Substitutions in a nanobody designed against a ChsH2 zinc ribbon protein

The target is the ChsH2 rubredoxin-like zinc ribbon domain-containing protein from a Thorarchaeota archaeon.

Target sequence: MSNIRIKASKCQECDKVIVPPRDLCPYCRHKSTGTNLIELRNEGEVLSFTELHKPPEGFNSPLKMALVKLEYDAVVLCLGAEDFNSQVEIGSLVNLTYDSEGRVRFSLE

Starting nanobody, numbered sequentially along the chain: QVQLQESGGGLVQPGGSLRLSCAASGSISSIVAMGWYRQDPGKGRELVALIINYEETAYAGSVKGRFTISRDNAKNTVYLEMSSLKPEDTAVYYCNAITETRSLKLKQFWGQGTQVTVSS

The predicted pose of the binder on its target:
């Protein structure tokens, strides 16, 4: 069990959950009500992924990026953990954490 | 499809500064991240800087504190502000965009590259 919570915002108009949290809802644009801050469980499921570079030679560890679905159907695009060197597949169960600079990262459960 | 146009490269002395620009066109509403890579002759491409979710940035350790990535969402343009340039920063710099398709797949698109040369 993890005590880590993922910061998000919930739109007061359409109820969508947005990660990272934003003052204005990207779906409702020009609405005056804004969003409420909430926290989500850090457990998620990979919806899709890609490698960020294609080294023919010289780089041994391609950086990974994934779309991860969280609680309330929130979707976050995040990088793999800094020491992440595992294969990821659609449907992989992951945990999200914050790195030392406050960025959301994923790792396999 | 996304097309990327880089500009701003050139020759600069050590300690100097440059600003690279990359304008995106085409299916720009599907872009979820943009970034810069560089490639030395005879080596693979190296991530330099990445911006995702409009608020999150990531940098290679060798450029942290010297380079800054930013994005102008109204112009669909990403910038790389480079300062305190060193000869080892000499490379072809490539703009990269990552899109999310309607089938929830991530795809990458690349620009043609712009040369940065740091030399006295």
């Amino acid at each position: 069990m993890s005590n880590i919570r993922i910061k998000a915002s919930k739109c007061q108009e359409c109820d969508k959950v947005i990660v990272p949290p934003r003052d204005l809802c990207p779906y409702c644009r020009h609405k005056s009500t804004g969003t409420n801050l909430i926290e989500l469980r850090n457990e998620g499921e990979v919806l899709s992924f890609t490698e960020l570079h294609k080294p023919p030679e010289g780089f041994n560890s391609p950086l990974k990026m994934a779309l991860v679905k969280l609680e309330y159907d929130a979707v976050v695009l995040c990088l793999g953990a800094e020491d992440f060197n595992s294969q990821v597949e659609i449907g992989s169960l992951v945990n999200l954490t914050y790195d030392s600079e406050g960025r959301v990262r994923f790792s396999l459960e | 499809q996304v097309q990327l146009q880089e500009s701003g490269g050139g020759l600069v002395q050590p300690g100097g500064s440059l600003r690279l620009s990359c304008a995106a066109s085409g299916s720009i509403s599907s872009i979820v991240a943009m970034g810069w890579y560089r490639q030395d002759p005879g080596k693979g491409r190296e991530l330099v800087a990445l911006i995702i979710n409009y608020e999150e940035t990531a940098y290679a350790g060798s450029v942290k504190g010297r380079f800054t990535i930013s994005r102008d969402n109204a112009k669909n343009t990403v910038y790389l502000e480079m300062s305190s340039l060193k000869p080892e920063d000499t490379a072809v710099y490539y703009c990269n965009a990552i899109t999310e398709t309607r089938s929830l797949k991530l795809k990458q698109f690349w620009g043609q590259g712009t040369q940065v040369t740091v030399s006295s």

All structures here are computed rather than measured, and every binding outcome is a prediction drawn from the modeled interface.

Trial 1. Together, I52L in CDR2 and K105N in CDR3 are predicted to leave binding about the same. Isoleucine at 52 rests against target M65 and L77, whereas leucine, equal in size but differently branched, keeps only the L77 contact. At 105, lysine and asparagine alike only graze target S48, so there is little to lose. The starting sequence remains the working design.

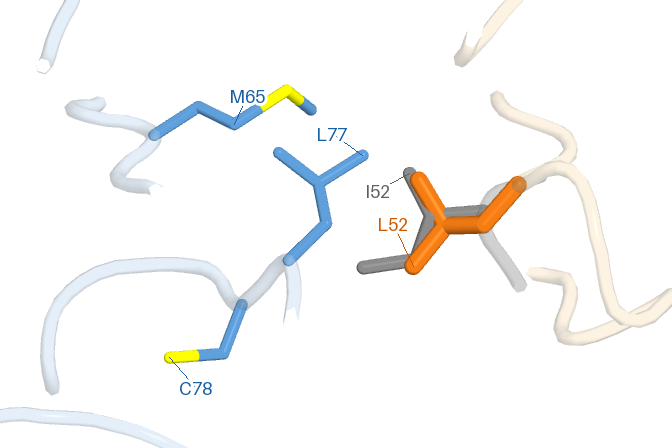
I52L beside target M65, L77 and C78, with the old side chain gray, the new one orange and target residues blue. These views use one predicted model apiece and draw its polar contacts as dashes; the text goes by what most predictions agree on, which may be fewer bonds.

Trial 2. E55D in CDR2 with L104R in CDR3 is predicted to improve binding. Glutamate at 55 hardly reaches target R22, but the shorter aspartate forms a salt bridge with it. Position 104 keeps its backbone hydrogen bond to target S48. The new charge pair is a plausible source of the gain, although the two substitutions cannot be judged separately. Both enter the working design.

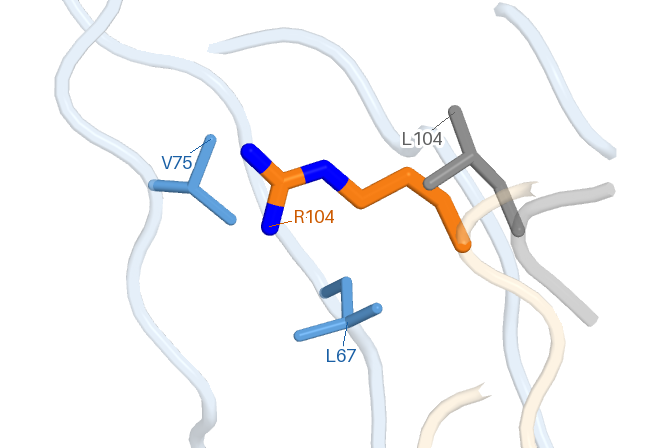
L104R near target L67 and V75.

Trial 3. Combining V32L in CDR1 with K105R in CDR3 makes little difference to predicted binding. Leucine lies against target L77 as valine does, and arginine brushes target L47 and I90 in addition to S48. Meanwhile binder A33 loses its contact with target M65, and binder L50 its contact with target L79. Neither substitution is kept.

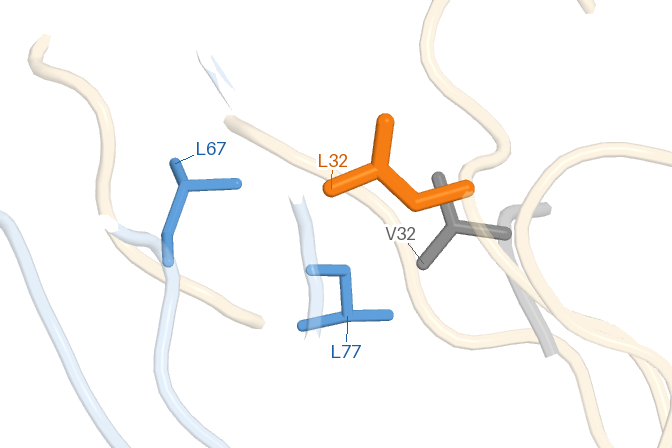
V32L beside target L67 and L77.

Trial 4. With K105R alone, predicted binding is essentially unchanged. Arginine preserves the positive charge and extends to target I90 as well as S48, but both contacts are glancing, probably too light to matter. The working design keeps its lysine.

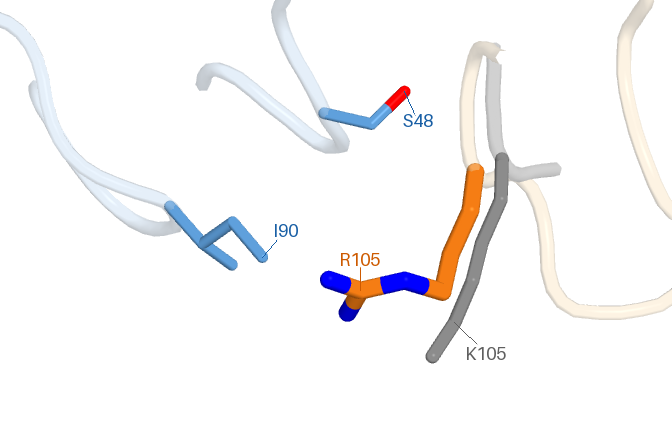
K105R with target S48 and I90.

Trial 5. N53D in CDR2 and R104Y in CDR3 are jointly predicted to have little effect on binding. Asparagine at 53 makes a backbone hydrogen bond to target R22, while aspartate finds no lasting partner. Tyrosine at 104 retains the backbone bond to target S48 and lays its ring against target L47, L67 and V75, and binder E56 gains contact with target R103. Gains and losses may cancel, and the pair is set aside.

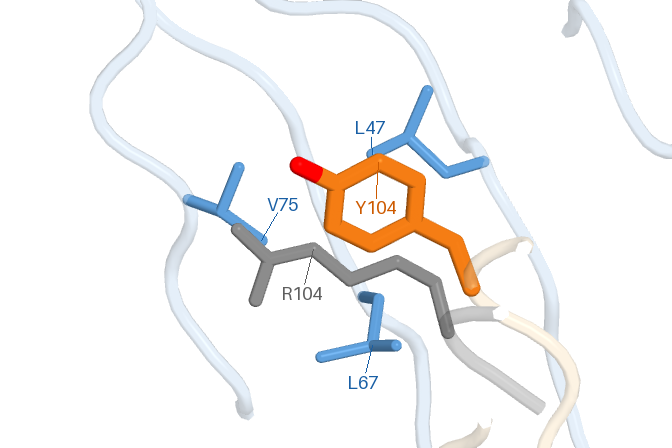
R104Y with target L47, L67 and V75.

Trial 6. V32L by itself is predicted to be roughly neutral for binding. The larger side chain still meets target L77, and the contacts of binder A33 with target M65 and binder L50 with target L79 disappear as in trial 3. The extra bulk seems to shift nearby packing without adding a partner. The working design is unchanged.

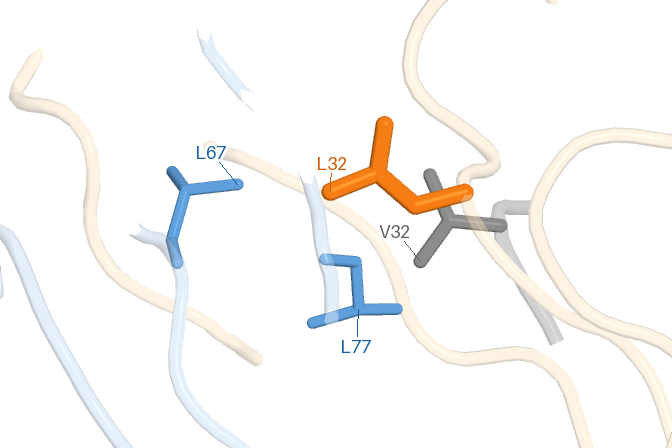
V32L with target L67 and L77.

Trial 7. A58L in CDR2, together with I98M and K105R in CDR3, is predicted to improve binding. Alanine at 58 only skims target L79 and R103, whereas leucine reaches target P56 and F59, nonpolar partners that suit it. Methionine at 98 keeps the contact with target M65, and arginine at 105 now settles against target S48 and I90. Binder R104 also gains a salt bridge to target D73, while several other contacts come and go. Since K105R alone is neutral, the benefit probably needs at least one of its companions. All three are carried forward.

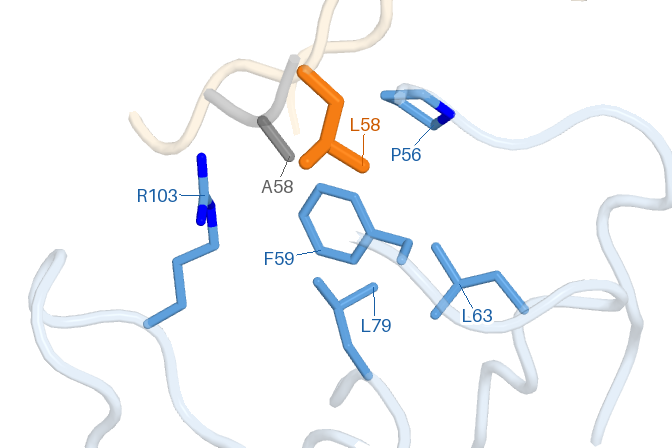
A58L among target P56, F59, L79 and R103.

Trial 8. L50F in CDR2 plus E100F in CDR3 is predicted to impair binding severely. Leucine at 50 touches target M65, but phenylalanine there holds no stable contact. The ring at 100 adds target L47 to the existing L67 contact, while binder R104 loses both target L47 and its salt bridge to D73, and binder R105 loses target I90. The ring may be displacing the arginines, though either substitution could be responsible. Both are discarded.

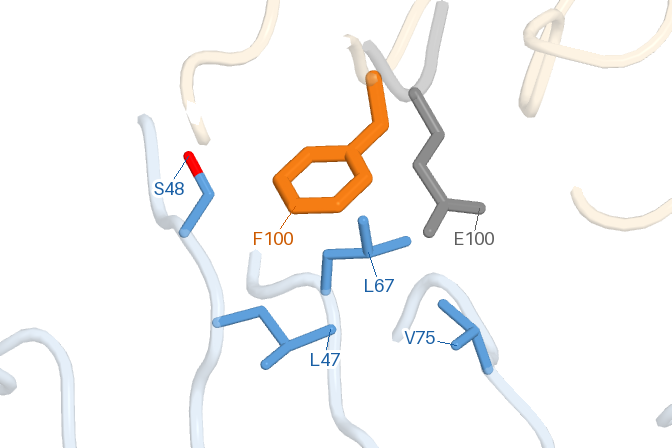
E100F near target L47, S48, L67 and V75.

Trial 9. S29L, Y54N and L106V, one in each CDR, are predicted to impair binding greatly. In the working design, S29 grazes target P26, Y54 lies against target R22, and L106 nestles among target S48, F49, T50, L67 and L77. The variant cannot be placed reliably on the target, so its contacts are unknown. Shrinking two side chains that provide packing is a likely cause. The working design stands.

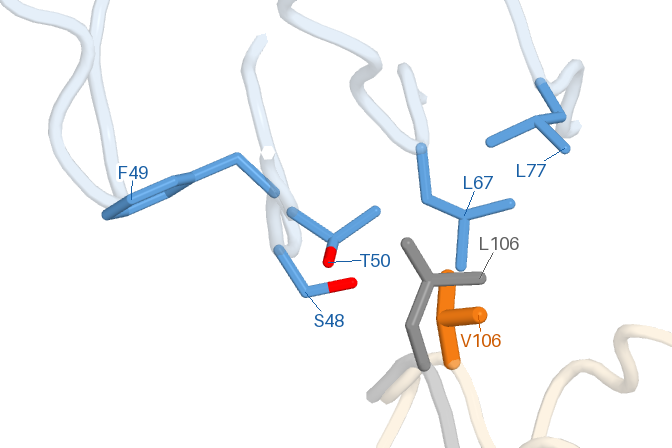
L106V with target S48, F49, T50, L67 and L77.

Trial 10. Pairing T57D in CDR2 with R104K in CDR3 is predicted to impair binding sharply. Position 57 retains its backbone hydrogen bond to target R103. Lysine at 104 still touches target L47 but loses the salt bridge to D73, and binder R105 parts from target I90. A regained bridge from binder D55 to target R22 does not compensate. Arginine's longer reach and broad guanidinium group may matter beyond its charge, although aspartate at 57 could carry its own cost. Neither is adopted.

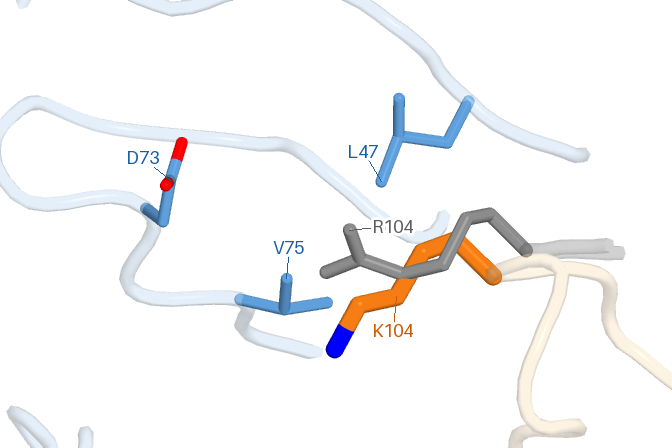
R104K beside target L47, D73 and V75.

Trial 11. The single CDR2 substitution E56S is predicted to improve binding. Glutamate presses against target R103, whereas serine makes only light contact with target G102 and R103. Elsewhere, binder S29 gains target Y27 and binder V32 loses target L67. These contacts do not clearly explain the result; a small, uncharged residue may simply let the loop sit more comfortably. S56 joins the working design.

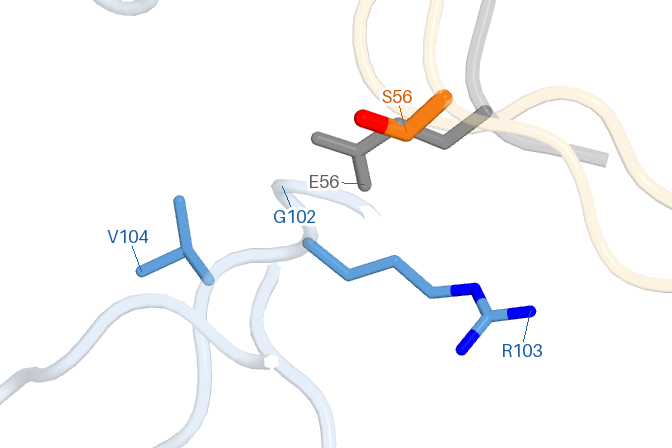
E56S next to target G102, R103 and V104.

Trial 12. S30G in CDR1 and E100M in CDR3 leave predicted binding about where it is. Neither residue at 30 has a persistent target contact. Methionine at 100 lies against target L67 and V75 just as glutamate does, suggesting that a flexible chain matters more here than charge. Binder L58 and R105 each give up some contact, with no evident net penalty. The pair is not retained.

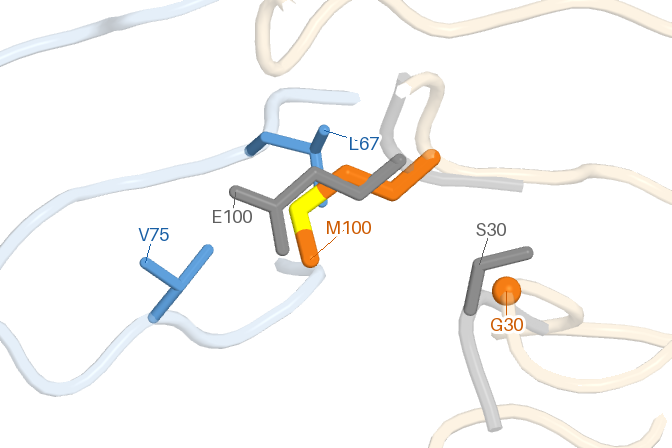
E100M and S30G, with target L67 and V75.

Trial 13. E100Y alone is predicted to impair binding. Tyrosine keeps target L67 but loses V75, and binder L50 separates from target M65, although binder I28 gains target R29. Binder R105 also loses its hold on target L47 and S48, but that happens in trial 12 without a net cost. A rigid ring probably fits this site less well than glutamate or methionine, which agrees with trial 8. E100 stays.

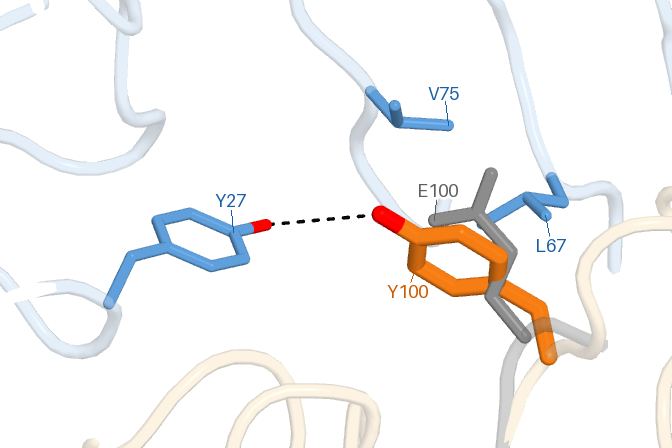
E100Y near target Y27, L67 and V75.

Trial 14. Two CDR3 substitutions, M98K and L106I, are predicted to impair binding severely. Lysine at 98 still meets target M65 but brings a charge to a nonpolar contact. Isoleucine at 106 preserves the backbone hydrogen bond to target S48 yet loses packing against S48 and L77. Binder R104 and R105 also lose their respective bonds to target D73 and L47. Either partial burial of the charge or branching close to the backbone could unsettle the loop. Both substitutions are dropped.

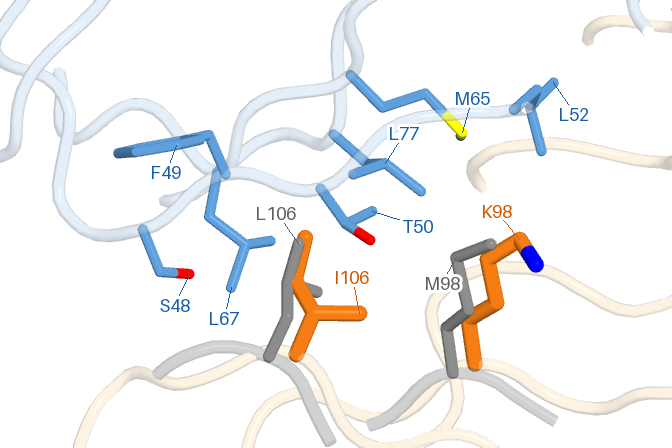
L106I and M98K among target S48, F49, T50, M65, L67 and L77.

Trial 15. In CDR2, N53M is predicted to impair binding. In the working design, asparagine touches target P20 and L77 and hydrogen-bonds to the L77 backbone. Methionine keeps the packing and adds target V76, but it cannot replace that bond, and binder Y37 loses target L52. Added nonpolar contact appears to be a poor exchange for a well-placed amide. N53 is retained.

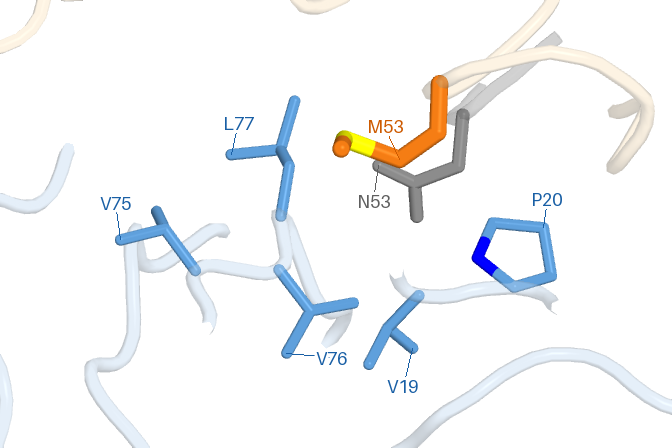
N53M beside target P20, V76 and L77.

Trial 16. A33I in CDR1 with Q108R in CDR3 is predicted to impair binding by a wide margin. Alanine at 33 scarcely meets target L77, while isoleucine presses on both M65 and L77. However, binder L50 and M98 lose target M65, and binder I52 loses target L79, so the added bulk may crowd its neighbors out. Arginine at 108 also forfeits glutamine's faint contact with target T50 and may share the cost. The working design is unchanged.

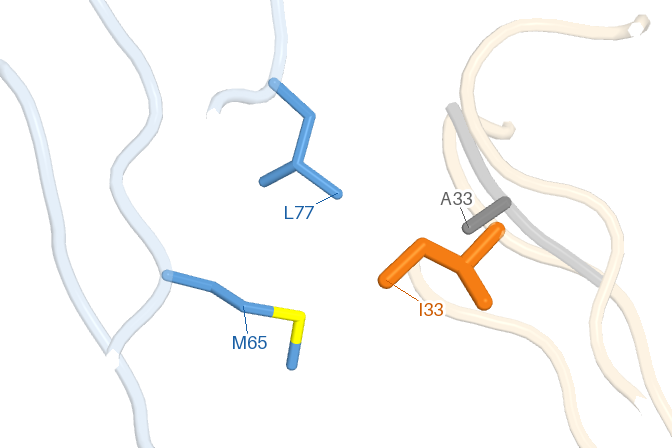
A33I with target M65 and L77.

Trial 17. V32L in CDR1 and D55E in CDR2 are together predicted to improve binding. Leucine at 32 trades packing on target L77 for light contact with L67 and V75. Aspartate at 55 by now only grazes target P20, whereas glutamate rests on it and forms a salt bridge to target R22. Binder S30, Y54 and A74 gain contacts with target Y27, P26 and R29, respectively. This reverses a substitution from trial 2, yet each time the favored variant is the one bridging to R22, suggesting that the preferred acid depends on its surroundings. The two contributions are not separated here, and both substitutions are kept.

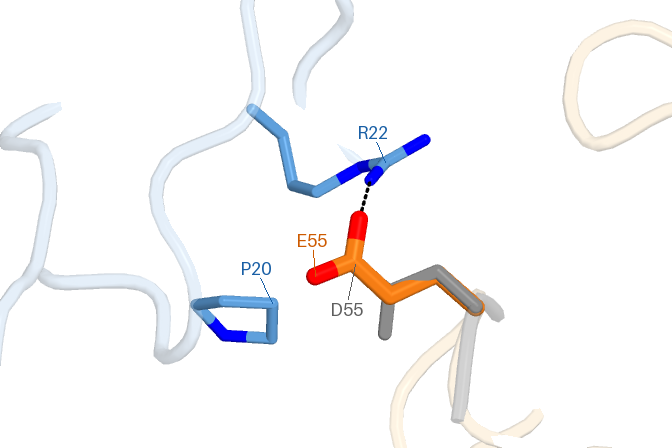
D55E beside target P20 and R22.

Trial 18. I52D in CDR2 combined with R104P in CDR3 is predicted to impair binding greatly. No dependable model of the complex emerges, so only the old contacts offer clues. Aspartate puts a charge where isoleucine lies against target L77 and L79. Proline restricts the backbone and removes the arginine that touches target L47 and pairs with D73. Either could be costly, and neither is kept.

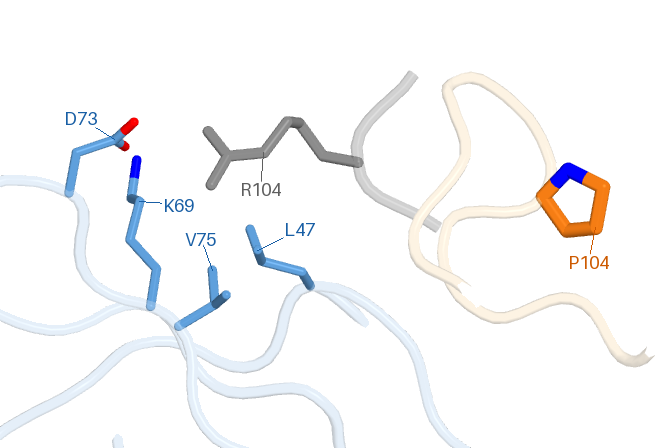
R104P laid onto the working design's pose, with target L47, K69, D73 and V75.

Trial 19. R104E and L106V, both in CDR3, are predicted to impair binding severely. Glutamate at 104 still touches target L47, but the salt bridge is gone and its charge may repel target D73. Valine at 106 keeps the backbone bond to target S48 while contacting L67 in place of L77. Between them, binder R105 loses its bond to target L47 and its contact with I90. The damage cannot be assigned to one substitution, and the working design stands.

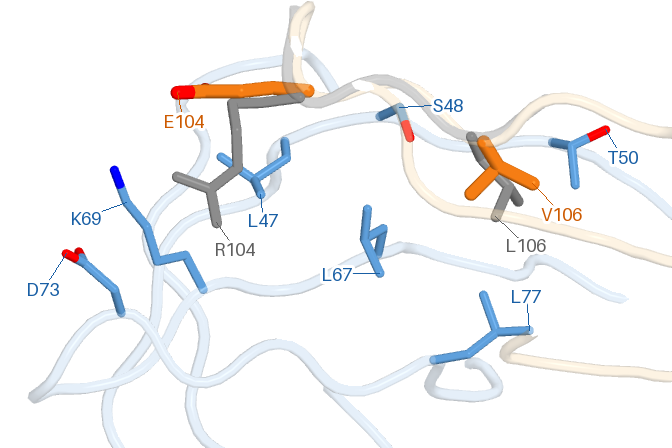
R104E and L106V with target L47, S48, L67, D73 and L77.

The best design overall is the one from trial 17, which is predicted to bind far better than the start. It carries V32L, E56S, A58L, I98M, L104R and K105R, with position 55 back at its original glutamate.

Final sequence: QVQLQESGGGLVQPGGSLRLSCAASGSISSILAMGWYRQDPGKGRELVALIINYESTLYAGSVKGRFTISRDNAKNTVYLEMSSLKPEDTAVYYCNAMTETRSRRLKQFWGQGTQVTVSS

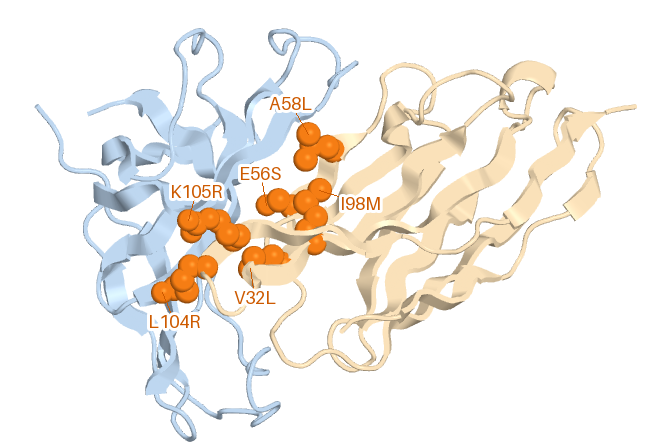
The whole final complex, with the target pale blue, the binder pale orange and side chains that differ from the start as orange spheres.

For this target, the predictions favor nonpolar packing flanked by specific polar bonds. In CDR3, they favor methionine at 98 against target M65, a flexible chain at 100 against target L67 and V75, and leucine at 106, which touches target L77 and bonds through its backbone to S48. Arginine at 104 pairs with target D73, and arginine at 105 engages target L47, S48 and I90.

In CDR2, they favor an aliphatic residue at 52 against target L77, asparagine at 53 bonding to that residue's backbone, tyrosine at 54 against target R22 and P26, and an acid at 55 able to reach R22. Serine is preferred to glutamate at 56, the backbone at 57 bonds to target R103, and leucine at 58 meets target P56. Binder S30 adds contact with target P26 and Y27, while in the framework Y37 meets target L52, and N73 and A74 make backbone bonds to target R29.

The predictions disfavor an aromatic ring at binder position 100 and methionine at 53. Less certainly, because these substitutions come only in combinations, they disfavor extra bulk at 33 or 50, charge at 52 or 98, valine or isoleucine at 106, and loss of the salt bridge from 104. A new contact tends not to help predicted binding when it comes at the expense of those around it.